# Mutating an antibody Fv against a DUF2622 protein

The target was a DUF2622 domain-containing protein from Enterobacteriaceae.

Target sequence: MAKFTVRVELHGAGDSHYDALYEAMAAEGFTKTITSVSGVVYDLPHGEYNYSSEESVGEVRTKVSAIADKIISNSVLVTRSSGRSWVGLDETDEE

Starting Fv, with heavy chain (HC) and light chain (LC) each numbered sequentially: VH: QVQLQQPGAELVKPGASVKLSCKASGYPFLYARMNWVKQRPGQGLEWIGNIYPKDGKTNYNEKFKRKATLTVDTSSSTAYMQLSSLTSDDSAVYYCVRPSNYYGGLGYWGQGTLVTVSA VL: DIVMTQAAPSVSVTPGESVSISCRSSKSLVRPSGNNRLYWFLQRPGQSPQLLIYRASNRLSGVPDRFSGSGSGTAFTLRISRVEAEDVGVYYCLQNYQRPYTFGAGTKLELK

In silico complex, binder last:
């Protein structure tokens, strides 16, 4: 299982477009969260997603682009990650 | 589209139990917590607890820990709340509620089930 | 538990006037990102609560711009300008900063 970090920037978008994006990405198994080595779950920055699969980086990009294209003009970056580090993220509120 | 379907009403006797259902559709049921909220006239809204359907893990408001039991049936995308040892204080509308992925908070509400506890 | 206080149980306004509804929390609701974990809901008669304002000051899409949220930390305000008949109902604040999540007691908006 490879780990991917995905960034989607919607062009000329407001909060309603991002709401639709977050819902559509969640339906395809992308999460807005990342878990630390100590098990604490954090919310990723705006427009970023975590994903795990056996797919190639190109296959993941194609999948994300198909999701985002249904919403509005966009830019997509998919990174196959060997590690992630962060500061200043909020712990997930577990609602 | 996210939908949370609840029965409109339940009439129950004091001392009995009732199991309230919430059938979810339009989103990946396993990956969003299901919350439950109580509303009595004059007492406003009270958060009861939630359940994560994937692993069944629950968080309860201590006030309701001995009153409510939250479960899910993942095969039918249905969340349940059982209320035990019913009294007149349990007469209320009970909502199932899912958070919004982007906005946060309690974004998607069922229509509520009116529970009436009457001899 | 975090106590959420809406000091006014009701307010009456003449249509077209403005009103403010206050909500205070017993603990700061600010997260490291600067987000306040404070939400405003409207419950119209006979309906489920609906989310209006998320993270203290952000309107949901479709909510009229005459609604605005402000405040930070422990004190929050919902302002409704040019009040209309469709604004009638009970307004609740909610914190999701820590469990148990708690609501204010509600402020009923009525027209004169």
């Amino acid at each position: 299982m490879a780990k991917f970090t995905v960034r989607v920037e919607l062009h000329g978008a407001g909060d309603s477009h991002y709401d639709a994006l977050y819902e559509a990405m969640a339906a395809e198994g992308f999460t807005k969260t990342i878990t630390s080595v100590s098990g604490v779950v954090y919310d990723l920055p705006h427009g970023e997603y975590n994903y795990s699969s056996e797919e190639s980086v190109g296959e993941v990009r194609t999948k994300v682009s198909a999701i985002a294209d249904k919403i509005i003009s966009n830019s997509v970056l998919v990174t196959r990650s060997s590690g992630r580090s962060w500061v200043g993220l909020d712990e997930t509120d577990e609602e | 589209q996210v939908q949370l379907q609840q029965p409109g009403a339940e009439l129950v006797k004091p001392g009995a139990s009732v199991k309230l259902s919430c059938k979810a559709s339009g989103y990946p049921f396993l990956y969003a917590r299901m919350n439950w909220v109580k509303q009595r006239p004059g007492q406003g809204l009270e958060w009861i607890g939630n359940i994560y359907p994937k692993d069944g893990k629950t968080n309860y408001n201590e006030k309701f820990k001995r009153k409510a039991t939250l479960t899910v049936d993942t095969s039918s995308s249905t969340a349940y709340m059982q209320l035990s040892s019913l009294t007149s204080d349990d007469s209320a509308v009970y909502y199932c509620v899912r958070p919004s992925n982007y906005y946060g908070g309690l974004g998607y509400w069922g229509q509520g089930t009116l529970v009436t506890v009457s001899a | 538990d975090i106590v959420m206080t809406q000091a006014a149980p009701s307010v009456s306004v003449t249509p077209g006037e403005s009103v403010s509804i206050s909500c205070r929390s017993s603990k700061s609701l600010v997260r490291p990102s600067g987000n306040n974990r404070l939400y405003w809901f409207l419950q119209r008669p006979g309906q489920s609560p609906q989310l209006l304002i998320y993270r203290a000051s952000n309107r949901l899409s479709g909510v009229p711009d005459r609604f605005s949220g402000s405040g930070s930390g422990t004190a929050f305000t919902l302002r409704i300008s040019r009040v209309e008949a469709e604004d009638v109902g009970v307004y609740y604040c909610l914190q999701n900063y820590q469990r148990p999540y708690t609501f204010g007691a509600g402020t009923k908006l009525e027209l004169k």

Every structure and every effect of a mutation described here came from prediction, and none was measured.

## LC S61Y

The first design put tyrosine in place of LC Ser61, a CDR-L2 residue that only grazed target Ser16. The mutation was predicted to be tolerated, with no gain, so the starting Fv remained the current lead. The tyrosine found no steady partner on the target, which suggested that this position lay too near the rim for a larger side chain to matter.

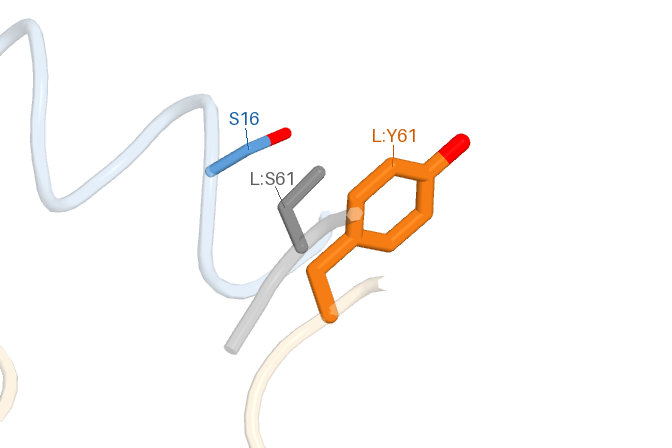
LC S61Y near target Ser16, with the old side chain in gray, the new one in orange and the target in blue. In every panel, a dashed line is a polar contact in that particular model; the text goes by what most predictions agree on, which may be fewer bonds.

## LC R99K

In CDR-L3, LC Arg99 formed a salt bridge with target Glu94, and here it became lysine. Computed binding stayed about level, and the mutation was not kept. The lysine traded the salt bridge for a hydrogen bond to the backbone of target Asp93, so one polar contact may have made up for another.

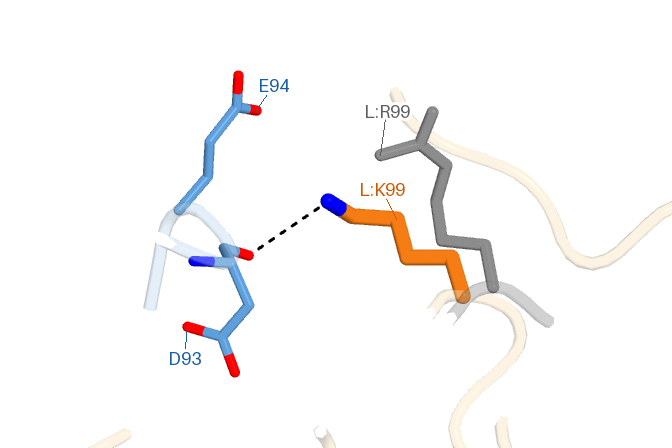
LC R99K beside target Asp93 and Glu94.

## HC R98K + LC N35D

This design changed both chains. HC Arg98, at the base of CDR-H3, had a salt bridge with Glu23 on a target helix, while LC Asn35 in CDR-L1 brushed target Asp90. Together the mutations were computed to be favorable, and the design became the current lead.

HC Lys98 now bridged to both target Asp19 and Glu23. Nearby, HC Tyr27 and Pro28 settled against target Glu23 and HC Tyr31 against target Ala26, although HC Pro28 left target Ala27 and HC Tyr102 lost some packing. LC Asp35 sat close to the like charge of target Asp90, which would ordinarily repel it. The lysine therefore offered the easier explanation, but neither mutation was tried alone.

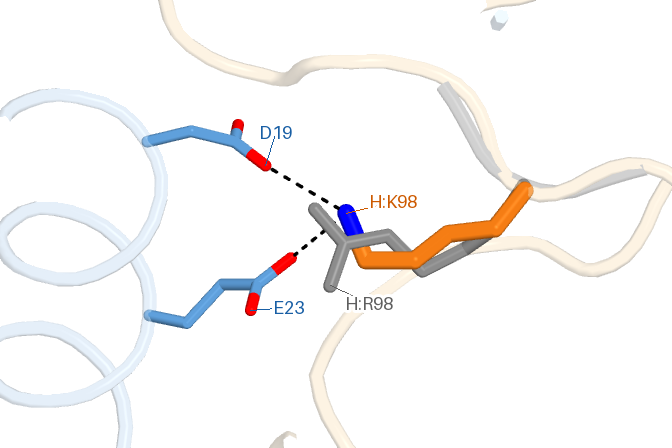
HC R98K with target Asp19 and Glu23, the old binder overlaid on the new pose.

## HC R33V

HC Arg33 in CDR-H1 gripped the target's acidic tail. It formed a salt bridge with target Glu94, hydrogen-bonded to that residue's backbone and lay against both Glu94 and Glu95. With valine there, computed binding went down, and the current lead stood.

Valine scarcely reached target Glu94. HC Asn50 and Asn59 also lost their hydrogen bonds to it, and HC Pro99 came away from target Glu95. A short, nonpolar side chain apparently could not hold the tail where these neighbors could use it.

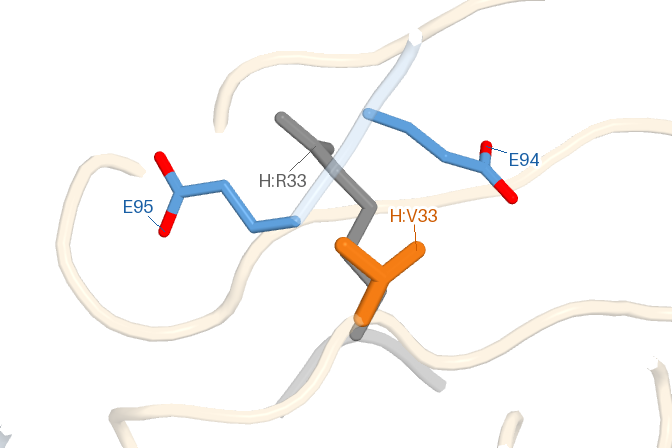
HC R33V next to target Glu94 and Glu95.

## HC R33K

What about lysine in place of that same arginine, facing target Glu94 and Glu95? This too was predicted to be damaging, and the arginine stayed. Lysine kept the hydrogen bond to the Glu94 backbone but lost the salt bridge and the packing, and the same neighboring contacts disappeared. Positive charge alone thus seemed insufficient. The position probably depended on arginine's reach and its broad, flat guanidinium group.

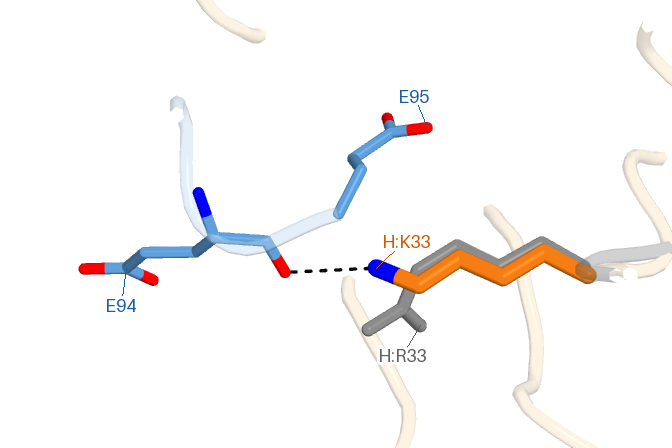
HC R33K next to target Glu94 and Glu95.

## HC P28L

HC Pro28, also in CDR-H1, rested against target Glu23 and was changed to leucine. Computed binding went up, making this design the current lead.

Leucine lay against target Glu23 and Ala24, and its backbone hydrogen-bonded to Glu23. Proline has no amide hydrogen to donate, so the mutation plausibly freed a donor beside an acid while adding nonpolar contact. The gain came even though LC Arg99 lost its salt bridge with target Glu94.

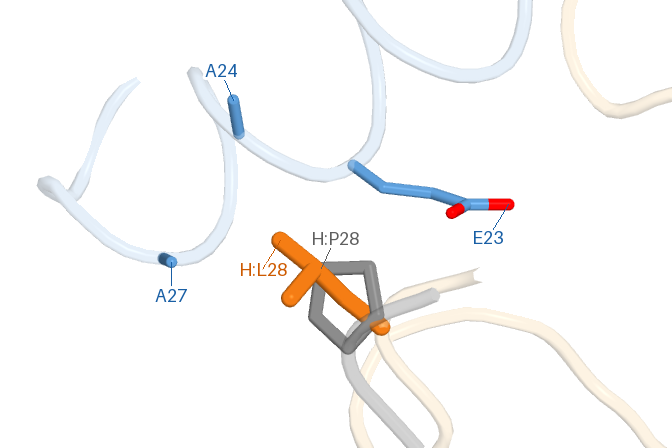
HC P28L among target Glu23, Ala24 and Ala27.

## HC N101G

In CDR-H3, HC Asn101 leaned on target Tyr22 and made a backbone hydrogen bond to target Asp19. Glycine removed the side chain altogether. The result was computed to be roughly neutral, and the current lead was unchanged. The glycine backbone still bonded to target Asp19 and also reached target Lys32, perhaps offsetting the lost contact with Tyr22.

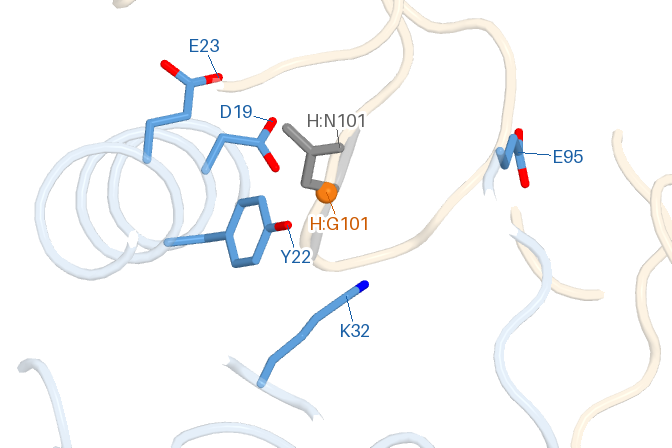
HC N101G with target residues including Asp19, Tyr22 and Lys32.

## HC Y27M + LC Y101I

Here, tyrosines on both chains gave way to aliphatic residues. HC Tyr27 in CDR-H1 had pressed against target Glu23, whereas LC Tyr101 in CDR-L3 only skimmed target Asp93 and Glu94. The pair was computed to be unfavorable and was dropped.

Methionine made only faint contact with target Glu23, and isoleucine had no steady partner, though LC Arg55 gained a hydrogen bond to target His46. Losing the ring against the helix was a plausible cause, but the cost could not be assigned to either mutation.

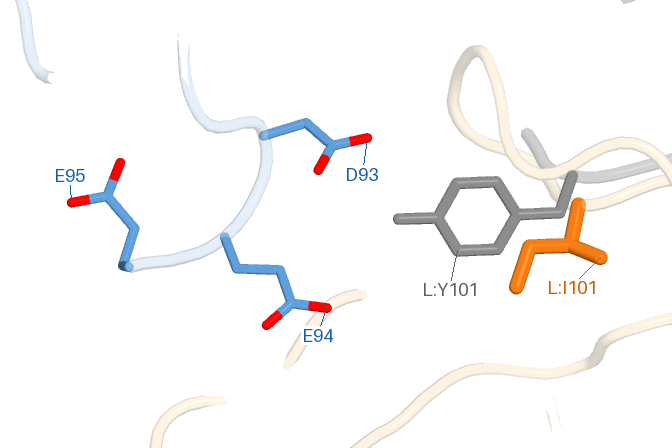
LC Y101I near target Asp93, Glu94 and Glu95.

## HC Y102Q + LC N96R

HC Tyr102 in CDR-H3 nestled against target Tyr18 and His46, with backbone hydrogen bonds to target Asp19 and His46. It became glutamine, while LC Asn96 in CDR-L3, just within reach of target Asp93, became arginine. The combination was predicted to be tolerated but did not displace the current lead.

Glutamine preserved the packing and the backbone bond to target Asp19, and it hydrogen-bonded to target His46. The arginine merely grazed target Asp93 and Glu94. Elsewhere, HC Asn50 gained a hydrogen bond to the tail and LC Arg31 lost one, so the interface seemed to have broken even.

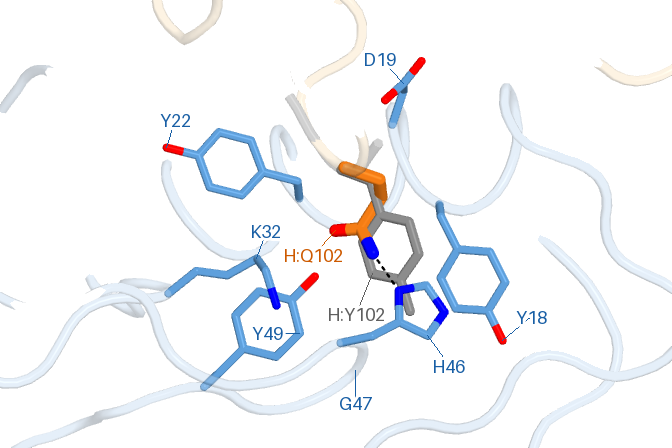
HC Y102Q with target residues including Tyr18, Asp19 and His46.

## HC N101H

HC Asn101, still touching target Tyr22 and bonded through its backbone to target Asp19, was now replaced by histidine. This mutation was predicted to be advantageous and was carried forward in the current lead.

Histidine kept the backbone bond, spread across target Asp19, Tyr22 and Glu23, and hydrogen-bonded to Glu23. HC Tyr103 also gained a hydrogen bond to target Asp15, as LC Leu60 lost contact there. The glycine result had suggested that asparagine's side chain contributed little. A polar ring probably made fuller use of the same space.

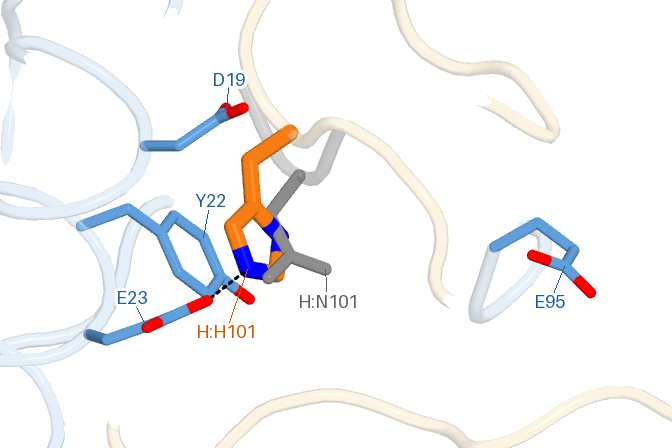
HC N101H with target residues including Asp19, Tyr22 and Glu23.

## LC P32R

LC Pro32 in CDR-L1 sat against Gly88 in a target loop. Arginine at this position left computed binding essentially unchanged and was not retained. It kept the Gly88 contact and added a backbone hydrogen bond to target Asp90, but formed no salt bridge. The contacts did not explain why the extra bond brought no benefit.

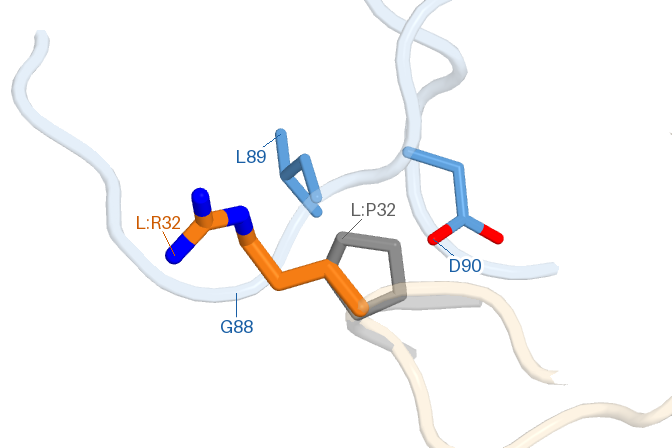
LC P32R alongside target Gly88, Leu89 and Asp90.

## HC Y103N + LC S33L

HC Tyr103 in CDR-H3 both covered and hydrogen-bonded to target Asp15. LC Ser33 in CDR-L1 bonded backbone to backbone with target Gly88 and held target Asp90 through backbone and side chain. When they became asparagine and leucine, respectively, computed binding went down, and neither was kept.

Asparagine retained a hydrogen bond to target Asp15 without the packing. Leucine touched target Gly88 but lost all of serine's hydrogen bonds, and HC Tyr102 slipped off target His46. A bulky nonpolar residue probably suited that polar loop poorly, although losing the tyrosine ring could also have been responsible.

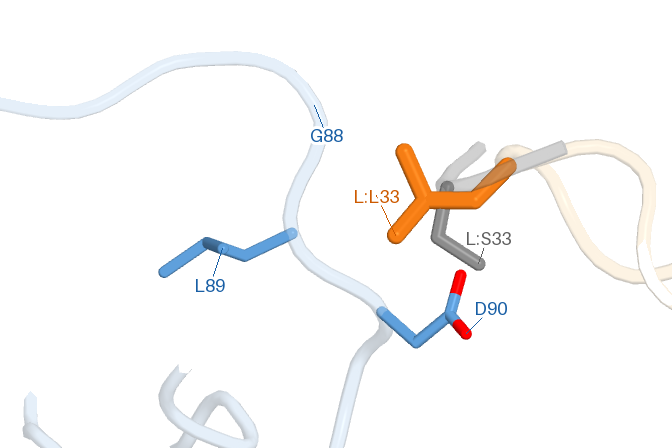
LC S33L alongside target Gly88, Leu89 and Asp90.

## LC R99K in a changed background

By this point, LC Arg99 was hydrogen-bonded to the backbone of target Asp93, and lysine was substituted again. The swap was predicted to be tolerated, leaving the current lead in place. Lysine made the same bond, so either side chain appeared able to serve as the donor.

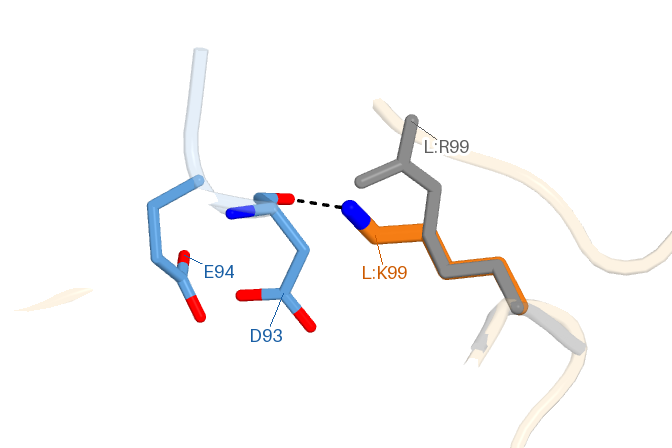
LC R99K with target Asp93 and Glu94.

## HC Y31R

HC Tyr31 in CDR-H1 lay across target Glu23, Ala26 and Ala27, and this design made it arginine. Computed binding went down sharply, and the mutation was discarded.

Arginine made no steady contact with the target. HC Leu28 shifted from target Ala24 to Ala26 and Ala27, and HC His101 lost its packing against target Asp19 and Glu23. Alanines offer a small nonpolar surface that suits a ring and gives a charge nothing to pair with. The tyrosine may therefore have kept both heavy-chain loops seated on the helix.

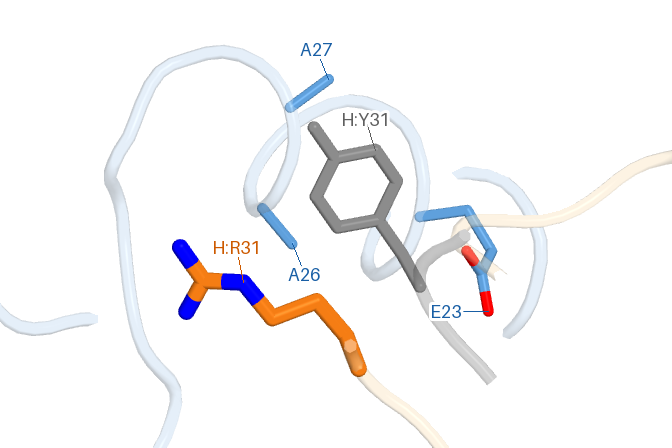
HC Y31R near target Glu23, Ala26 and Ala27.

## HC Y27K

HC Tyr27, resting on target Glu23, was changed to lysine. The design was computed to be unfavorable, so the tyrosine remained.

Despite its complementary charge, lysine hardly met target Glu23. HC Leu28 lost its backbone bond to Glu23 and its contact with target Ala24, and HC Lys98 lost its Glu23 salt bridge. Consistent with the earlier methionine design, the ring seemed to help organize the contacts around this glutamate.

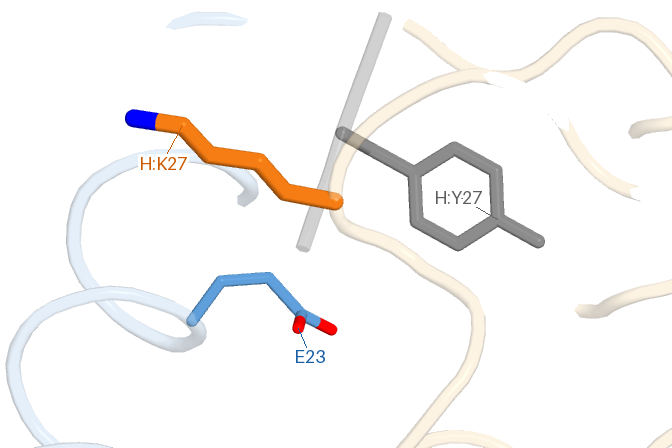
HC Y27K beside target Glu23.

## HC P28L + HC R98K + HC N101H + LC N35D

The best design overall carried these four mutations, and its computed binding was far above that of the starting Fv, with a confidently predicted interface.

Final sequence: VH: QVQLQQPGAELVKPGASVKLSCKASGYLFLYARMNWVKQRPGQGLEWIGNIYPKDGKTNYNEKFKRKATLTVDTSSSTAYMQLSSLTSDDSAVYYCVKPSHYYGGLGYWGQGTLVTVSA VL: DIVMTQAAPSVSVTPGESVSISCRSSKSLVRPSGDNRLYWFLQRPGQSPQLLIYRASNRLSGVPDRFSGSGSGTAFTLRISRVEAEDVGVYYCLQNYQRPYTFGAGTKLELK

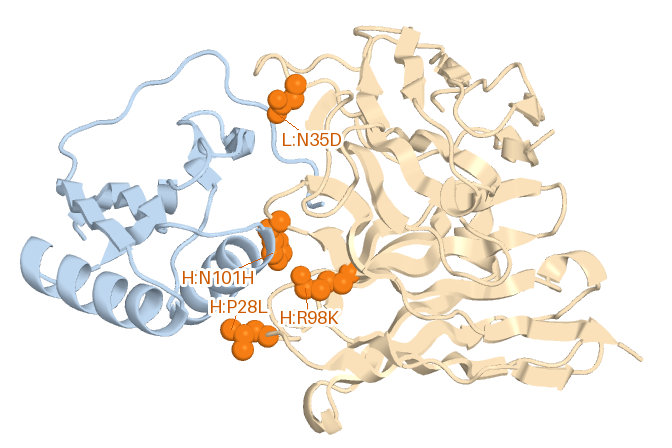
The whole final complex, with the target in pale blue, the binder in pale orange and the mutated side chains as orange spheres.

So what did this target want from a binder? Along its helix from Asp15 to Ala27, the predictions favored close packing combined with polar bonds, especially around target Glu23. That meant aromatic rings at HC 27 and 31, leucine with its free backbone amide at HC 28, and histidine at HC 101. A positive residue at HC 98 paired with target Glu23, while HC Ser100 and Tyr108 hydrogen-bonded to target Asp19, and HC Tyr102 and Tyr103 covered the area around target Asp15.

Along the acidic tail, the predictions favored arginine specifically at HC 33, facing target Glu94. The best design also kept a small hydrogen-bonding residue at LC 33 and a salt bridge from LC Arg37, both at target Asp90. LC 32, 61 and 99 accepted the substitutions tried without benefit.

The predictions argued against shortening HC Arg33, against replacing HC Tyr103 and LC Ser33 together, and above all against trading the CDR-H1 tyrosines for positive charges. Acidic as this surface was, no design that added positive charge raised computed binding.